Q: The target is the sulfur carrier protein CysO from Pirellulaceae, and the binder is a nanobody of 119 residues, numbered sequentially along its chain.
The target sequence: MNVIIPTSLRQHTGGLGIVDVQGLCVDEALLSLVESHPALKPQLLDASGDILSHVNVFVNDTNARDMDAGATPLAESDEILLVPAIAGG
The starting binder sequence: QVQLVESGGGLVQAGGSLRLSCAASGSISRRDLVGWYRQAPGKQRELVAAIFGESPIGYADSVKGRFTISRDNAKNTVYLQMNSLKPGDTAVYYCNLEPLSASYLGDYWGQGTQVTVSS

The predicted pose of the binder on its target:
Amino acid sequence: MNVIIPTSLRQHTGGLGIVDVQGLCVDEALLSLVESHPALKPQLLDASGDILSHVNVFVNDTNARDMDAGATPLAESDEILLVPAIAGG
Amino acid sequence: QVQLVESGGGLVQAGGSLRLSCAASGSISRRDLVGWYRQAPGKQRELVAAIFGESPIGYADSVKGRFTISRDNAKNTVYLQMNSLKPGDTAVYYCNLEPLSASYLGDYWGQGTQVTVSS
């Protein structure tokens, strides 16, 4: 499935707006993504490999937080949208 | 093509309020990422608030608790309610719309609206 990269993160993908990934769930897809583009890892994941609390990951039209978060299942036709929130507390 | 027009800026005393509007020439999709940015003289443009679909997704620490982003789908307009304004909020405020779609990976900017907060 595809991950759509917002313009604010494209410096970490060499300018790519779309990256193809593999995975049966959100966590696996994000691991596939950061393996292909290591500069994204500190932007998306903490040291434990968990999604940063201020990063929003949407599966199609729904925030994964409103489903099963990182365990949210994915179909090959799904689109993953990275919507980084503004940093801060 | 989407055109964005910001309005609602002006001169206001510290502690005052303004509501900025970002009117789109076409429909704003649930999947559009809309952000308010600001740029003070001599500074880089910074993201102030963002909304995805109908849900706010974040605020800069400097405005959290004071600014509220919202949208009105019937008017194809996104708002920034700015309360308890400080001189440090003085900047040109820009609206940005990013479709986040495989069919269009770019974004759209408005021309900006000036906000000036006097002490």
How does the starting design sit on its target?

A: All three of its loops reach the target, with a little help from the framework. In CDR1, R30 and R31 form salt bridges with the target's D61 and E79, and L33 lies against V83. In CDR2, F52 fills a greasy patch made by the target's F58, L81 and V83, with I57 also on V83. In CDR3, E98 hydrogen-bonds to T7 and pairs with the positive charge of R10, L100 rests on I4 and P6, and L105 covers G17 and I18. Keep in mind that the structures and the binding outcomes we discuss are all computed; none has been measured.

Q: The first step makes two CDR3 changes to that design, the first reference. After E98D+A102P, how well does this binder bind?

A: Probably less well than before. D98 keeps both hydrogen bonds to T7, one to its side chain and one to its backbone, but loses the salt bridge with R10 and the packing on P6 and T7. P102 gains contact with the target's I4 and I18, while L100 lets go of I4 and L105 of G17 and I18. Aspartate's shorter side chain may explain the lost reach to R10, though the pair leaves the blame unassigned. The reference stays as it was.

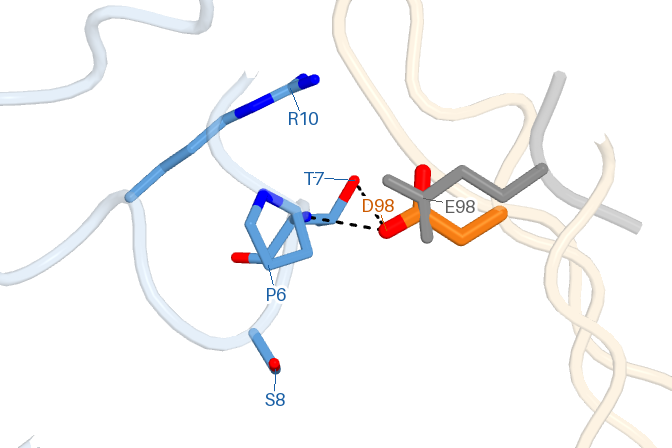
E98D, with the old side chain in gray, the new one in orange and the target's P6, T7, S8 and R10 in blue. Each close-up shows one of several predicted models, with close polar atoms joined by dashes; the text counts only contacts that most of the models share.

Q: The next step pairs a CDR2 change with one in CDR3. Is this binder a worse binder after I57M+D107N than the reference is?

A: No, it is predicted to bind better, so both changes are carried forward. M57 still packs on the target's V83, and its backbone now hydrogen-bonds with the backbone of I86. Residue 107 makes only slight contact with T7 before and after. Elsewhere, R31 gains N60 and the backbone of A102 bonds to E79, while the backbone bond from L105 to R10 disappears. Methionine is greasy like isoleucine, which probably lets it suit the same patch, but the two changes aren't separated.

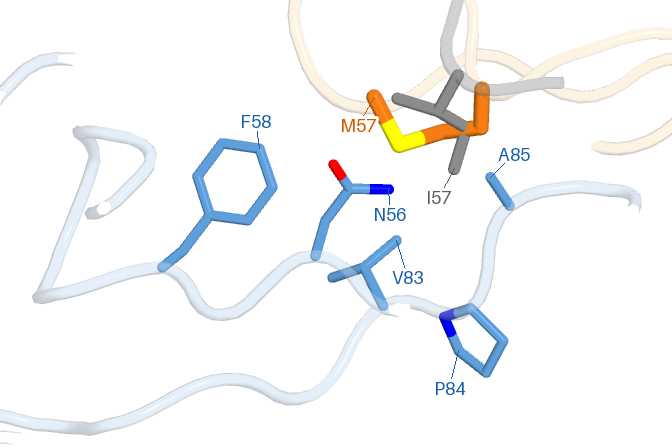
I57M beside the target's N56, F58, V83, P84 and A85.

Q: I'd welcome your opinion on whether L33Y+P56T pushes the affinity of the binder up or down. One is in CDR1, the other in CDR2.

A: Up, by the prediction, and both changes join the reference. L33 only grazes the target's V83. Y33 packs on V83 and P84, and its side chain hydrogen-bonds to the backbone of P84. Tyrosine offers both an aromatic ring and a polar hydroxyl, which plausibly suits a greasy strand with exposed backbone. Residue 56 has no lasting contact either way, so its share is unknown.

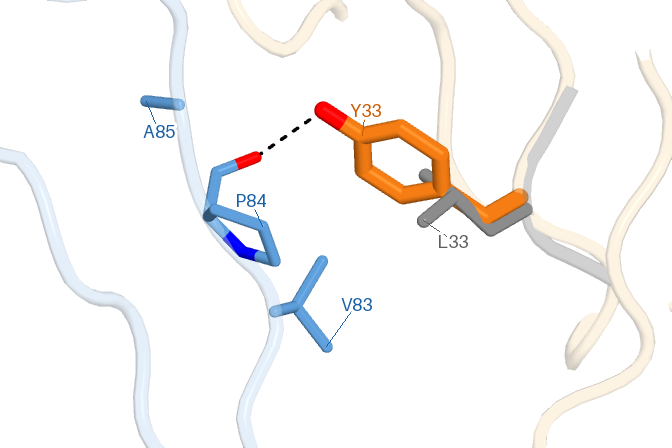
L33Y beside the target's V83, P84 and A85.

Q: Back to CDR3. Evaluate E98M+L100V: better binder, worse binder, or equivalent?

A: Worse binder, and by a large predicted margin. M98 still packs on the target's P6 and T7, but both hydrogen bonds to T7 and the salt bridge with R10 are gone. V100 leaves I4 and P6 for L81. The backbone of Y104 picks up a bond to R10, while R31, D61 and L105 each lose a contact. Methionine has no charge to offer R10, a likely part of the loss, though the smaller valine may share it. The reference is unchanged.

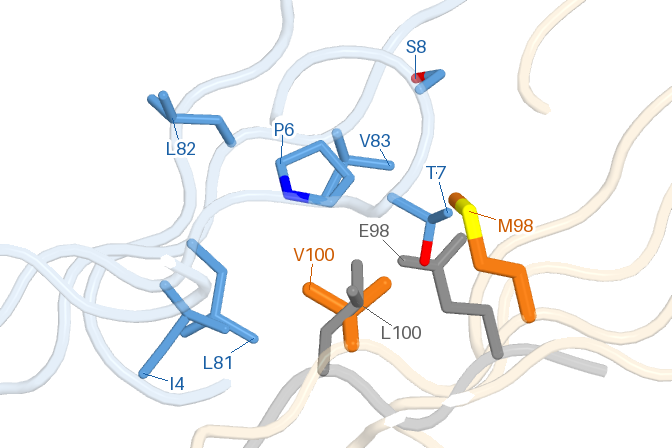
E98M and L100V beside the target's I4, P6, T7, S8, L81, L82 and V83.

Q: Now two CDR1 changes. Rate R30V+Y33F as positive, negative, or null for affinity.

A: Negative, most likely. V30 loses the salt bridge with the target's D61, and F33 keeps its packing on V83 and P84 but not the hydrogen bond to the backbone of P84. A50 and the binder's own D61 also lose contacts, with I86 and G88. Both new side chains are nonpolar, so each gives up a polar interaction; this step can't say which matters more. Neither change is kept.

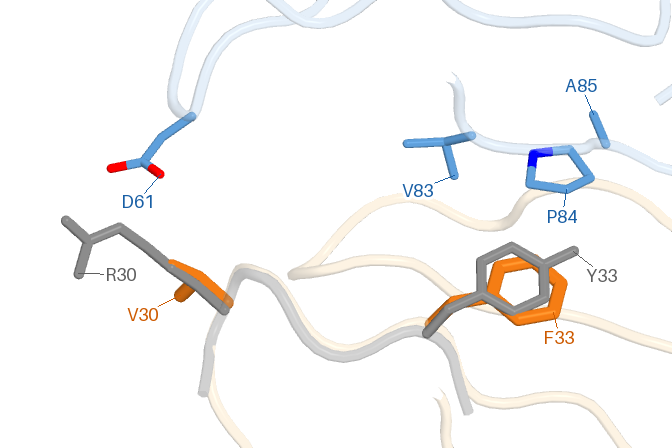
Y33F and R30V beside the target's D61, V83, P84 and A85.

Q: The next step has three changes, one in CDR2 and two in CDR3. After E54D+E98D+A102P, how well does this binder bind?

A: Probably much less well than before. D98 holds its hydrogen bonds to T7 but again loses R10's salt bridge and the packing on P6 and T7. P102 swaps a backbone bond to E79 for packing on I4 and E79. L105 and N107 gain contacts with R10 and T7, while R31 loses N60. Residue 54 touches nothing lastingly in either form. The missing charge pair is a plausible cost, but three changes at once leave it unproven, and the reference stands.

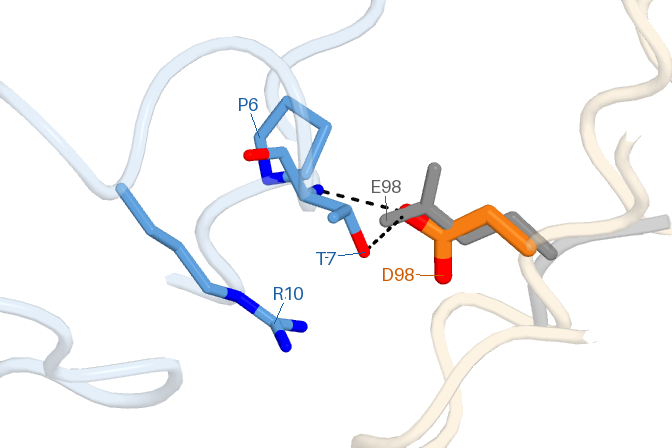
E98D beside the target's P6, T7 and R10.

Q: Is this binder a worse binder after R31S+A50W than the reference is? That is one change in CDR1 and one in CDR2.

A: Yes, it is predicted to bind far worse. In the reference, R31 forms salt bridges with the target's D61 and E79 and packs on N60 and L81, while the small A50 sits against I86. The model gives no dependable placement for the new pair, so there are no new contacts to read. Serine can't replace arginine's charge, and tryptophan is far bulkier than alanine; either could be to blame. Both are dropped.

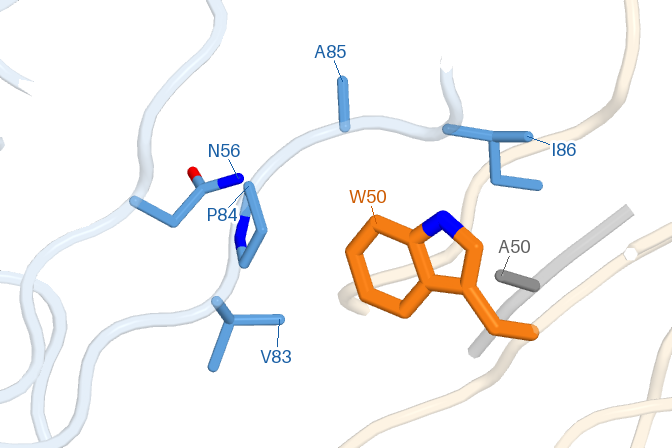
A50W beside the target's N56, V83, P84, A85 and I86.

Q: I'd welcome your opinion on whether F52E, a single CDR2 change, pushes the affinity of the binder up or down.

A: Down, and far down, in the prediction. F52 packs on the target's F58, L81 and V83, all nonpolar. The model can't place E52 reliably, so its contacts stay unknown. Putting a negative charge where a greasy ring was buried probably costs a lot, and here no other change clouds the result. F52 remains.

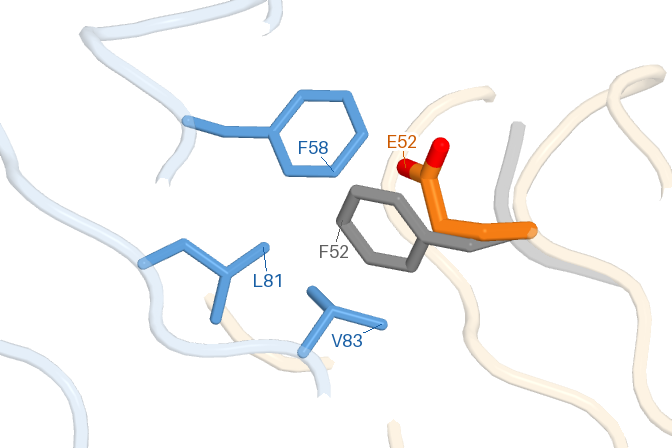
F52E beside the target's F58, L81 and V83.

Q: Evaluate S101I+L105F, both in CDR3: better binder, worse binder, or equivalent?

A: Worse binder, as predicted. F105 keeps leucine's packing on the target's G17 and I18 and adds R10, yet L100 loses I4. I101 still only brushes I4, and the slight contact S101 had with E79 is gone. Larger side chains may be crowding the loop, but the contacts don't settle it. The reference keeps S101 and L105.

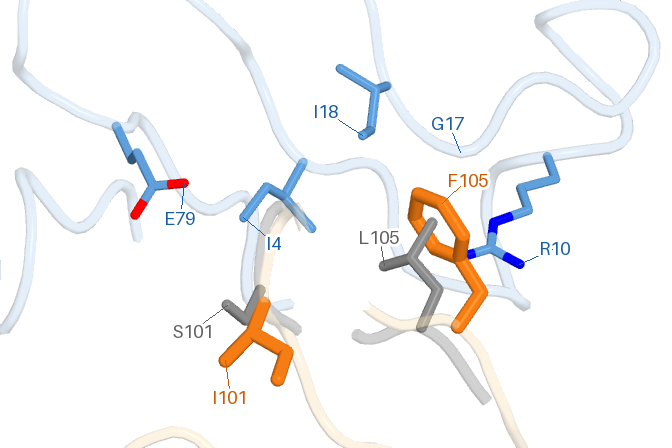
L105F and S101I beside the target's I4, R10, G17, I18 and E79.

Q: The next step returns to positions 57 and 107. Rate M57T+N107D as positive, negative, or null for affinity.

A: Negative, most likely, and strongly so. T57 has no lasting contact, losing both the packing on V83 and the backbone pairing with I86. D107 grazes T7 just as N107 does. L105 regains its backbone bond to R10, but R31 loses N60 and A50 loses I86. Threonine is smaller and more polar than methionine, which probably suits this greasy spot poorly, though residue 107 changes too. M57 and N107 stay.

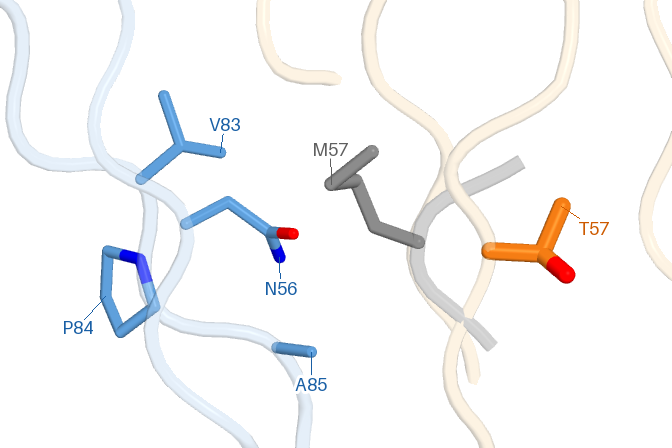
M57T beside the target's N56, V83, P84 and A85.

Q: Here is one CDR3 change by itself. After E98D, how well does this binder bind?

A: Probably far less well than before. D98 keeps its two hydrogen bonds to T7 but loses the salt bridge with R10 and the packing on P6 and T7. L105 gains a backbone bond to R10, while L100 loses I4 and the binder's D61 loses G88. The charge is the same, so the shorter side chain is the likely problem in this setting. E98 stays in the reference.

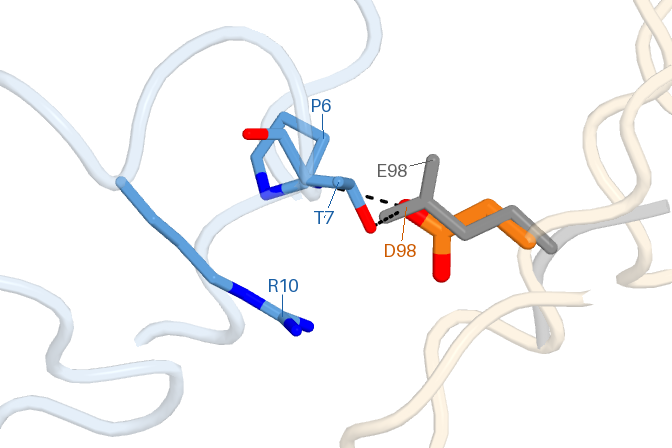
E98D beside the target's P6, T7 and R10.

Q: Is this binder a worse binder after R30S, in CDR1, than the reference is?

A: No, it is predicted to bind about the same. S30 barely reaches the target's D61, so the salt bridge and packing there are lost, and the binder's own D61 loses G88. Serine has no charge to replace arginine's, so this charge pair probably adds little overall. With no gain, R30 is retained.

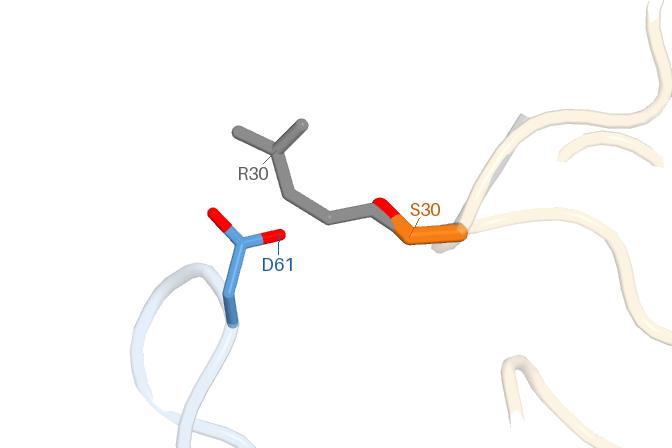
R30S beside the target's D61.

Q: I'd welcome your opinion on whether Y33L+A102P, spanning CDR1 and CDR3, pushes the affinity of the binder up or down.

A: Down, according to the prediction. L33 only skims V83, giving up the packing on P84 and the hydrogen bond to its backbone. P102 trades a backbone bond to E79 for packing on I4 and E79. Leucine lacks tyrosine's ring and hydroxyl, a plausible reason for the drop, though the proline isn't tested separately. Neither change is adopted.

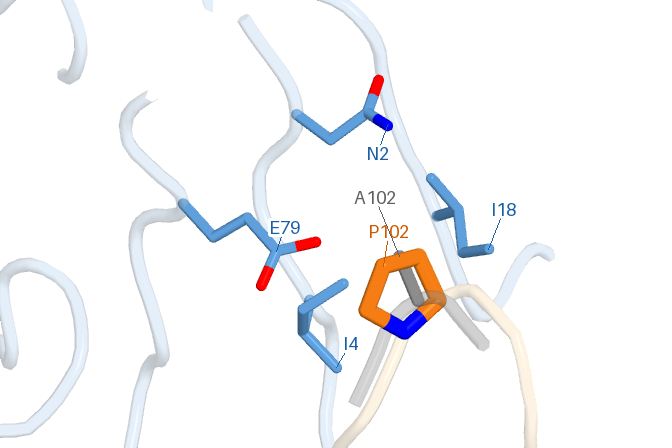
A102P beside the target's N2, I4, I18 and E79.

Q: Evaluate Y59F, at the edge of CDR2: better binder, worse binder, or equivalent?

A: Equivalent, by the prediction. Tyrosine and phenylalanine both make only light contact with the target's I86. The change removes just a hydroxyl, which appears to do little for binding here. Y59 is kept.

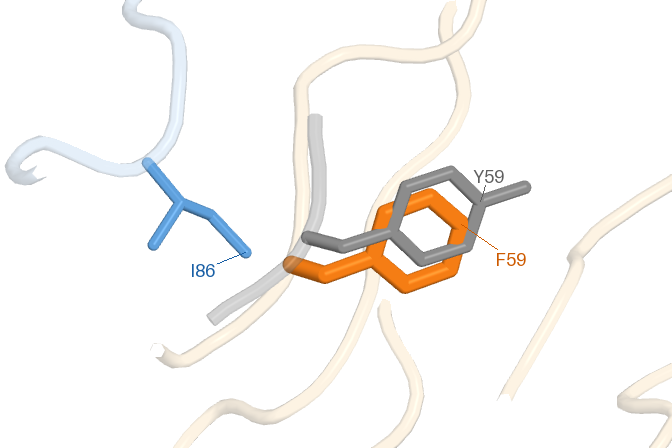
Y59F beside the target's I86.

Q: Rate G58P+Y59L, two neighbors in CDR2, as positive, negative, or null for affinity.

A: Negative, most likely, by a large margin. P58 and L59 themselves still make only light contact, around A85 and I86. The damage shows next door: M57 loses V83 and its backbone pairing with I86, and A50 loses I86. Proline is rigid and may disturb the loop that presents M57, but the leucine could contribute too. The reference is unchanged.

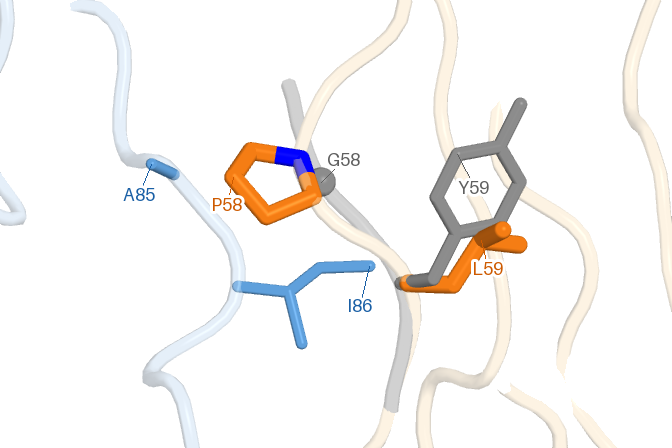
G58P and Y59L beside the target's A85 and I86.

Q: The next step has three CDR3 changes. After E98D+P99S+A102P, how well does this binder bind?

A: Probably better than before, so all three are carried forward. D98 loses the salt bridge with R10 but keeps both hydrogen bonds to T7 and still packs on it. P102 packs on I4 and E79, and N107 now packs on T7. R31 loses N60 and A50 loses I86. S99 touches nothing lastingly, as with P99. Serine is less rigid than proline, which might help the loop settle around the shorter D98, but no step isolates it.

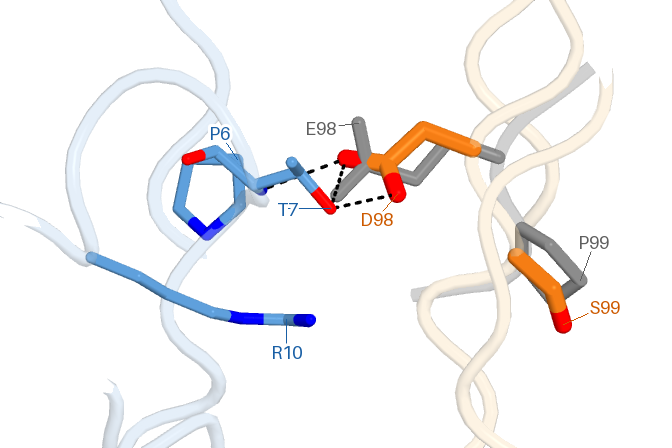
E98D and P99S beside the target's P6, T7 and R10.

Q: Is this binder a worse binder after Y104D, again in CDR3, than the reference is?

A: No, it is predicted to bind better, and D104 enters the reference. Neither side chain has a lasting contact with the target. The one gain is a backbone bond from the neighboring L105 to R10. Swapping a large aromatic for a small charged residue may suit this exposed spot, but the contacts explain only part of the result.

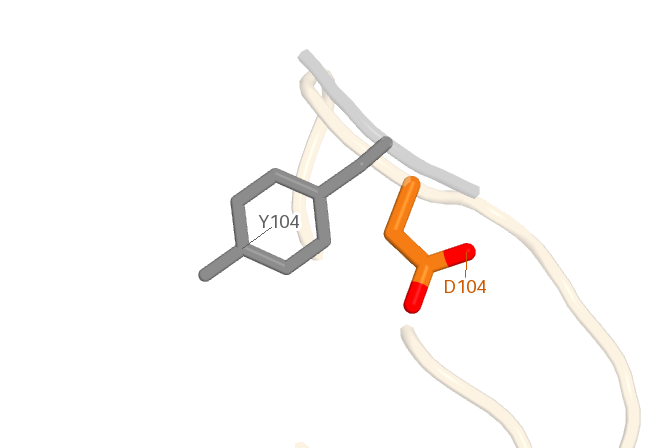
Y104D, with no target residue close enough to be drawn.

Q: I'd welcome your opinion on whether M57P+D98L, in CDR2 and CDR3, pushes the affinity of the binder up or down.

A: Down, and steeply, in the prediction. In the reference, M57 packs on V83 and A85 and pairs with the backbone of I86, while D98 hydrogen-bonds to T7. The model places neither new residue reliably. Leucine can't make D98's side-chain hydrogen bonds, and proline lacks a backbone hydrogen to give, so either may be at fault. Both are rejected.

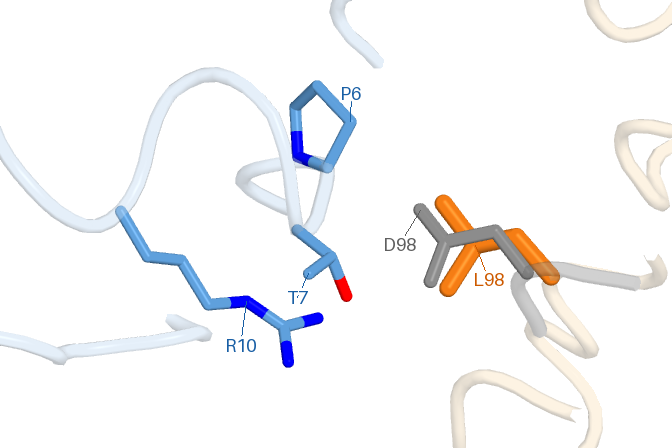
D98L, laid onto the earlier design's pose, beside the target's P6, T7 and R10.

Q: Evaluate D98M+L105G, both in CDR3: better binder, worse binder, or equivalent?

A: Worse binder, by a large predicted margin. M98 packs on P6 and T7 but makes no hydrogen bonds to T7. G105 barely touches T7 and R10, losing the packing on G17 and I18 and the backbone bond to R10. N107 also loses T7. Glycine has no side chain to cover the greasy surface, and methionine no charge, so both losses plausibly count. The reference holds.

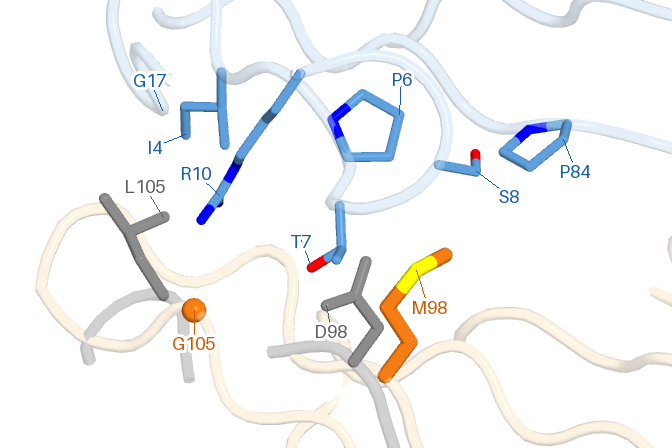
D98M and L105G beside the target's I4, P6, T7, S8, R10, G17 and P84.

Q: So which design comes out best overall?

A: The one that took in Y104D. Relative to the start it carries L33Y, P56T, I57M, E98D, P99S, A102P, Y104D and D107N, and it is predicted to bind far better.
The final sequence: QVQLVESGGGLVQAGGSLRLSCAASGSISRRDYVGWYRQAPGKQRELVAAIFGESTMGYADSVKGRFTISRDNAKNTVYLQMNSLKPGDTAVYYCNLDSLSPSDLGNYWGQGTQVTVSS

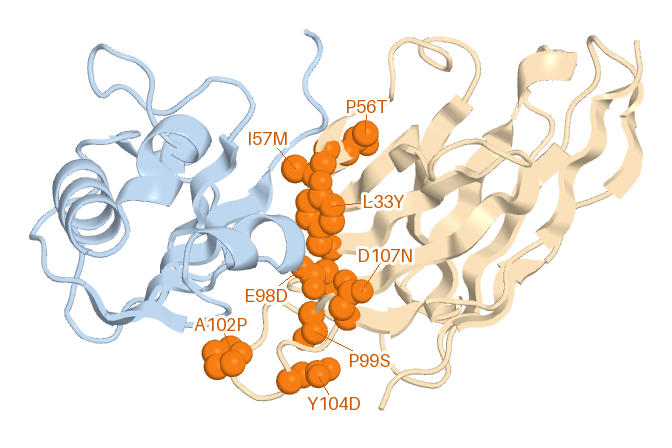
The whole final complex, with the target in pale blue, the binder in pale orange and the side chains that differ from the start as orange spheres.

Q: What does this target want from a binder, then?

A: The predictions favor a greasy center with polar contacts around it. Position 52 wants a large nonpolar ring against F58 and V83; a negative charge there looks very costly. Position 57 favors a greasy side chain, best as methionine, with its backbone free to pair with I86; threonine and proline both appear in much weaker designs, though never alone. Position 33 favors tyrosine, which covers V83 and P84 and bonds to the latter's backbone.

In CDR3, position 98 favors an acid that bonds to T7. Glutamate also reaches R10, and aspartate does well only alongside P99S and A102P, so its neighbors matter. Methionine and leucine there go with large losses, always beside another change. Position 105 favors leucine over G17 and I18, and L100 adds cover on I4 and P6. R31 pairs with D61 and E79 and is probably worth keeping, though its only replacement came with A50W. R30 and the hydroxyl of Y59 look dispensable. Avoid proline at 58, with the caution that it was tried only beside Y59L, and remember that residues without contacts, such as 104, can still shift the prediction.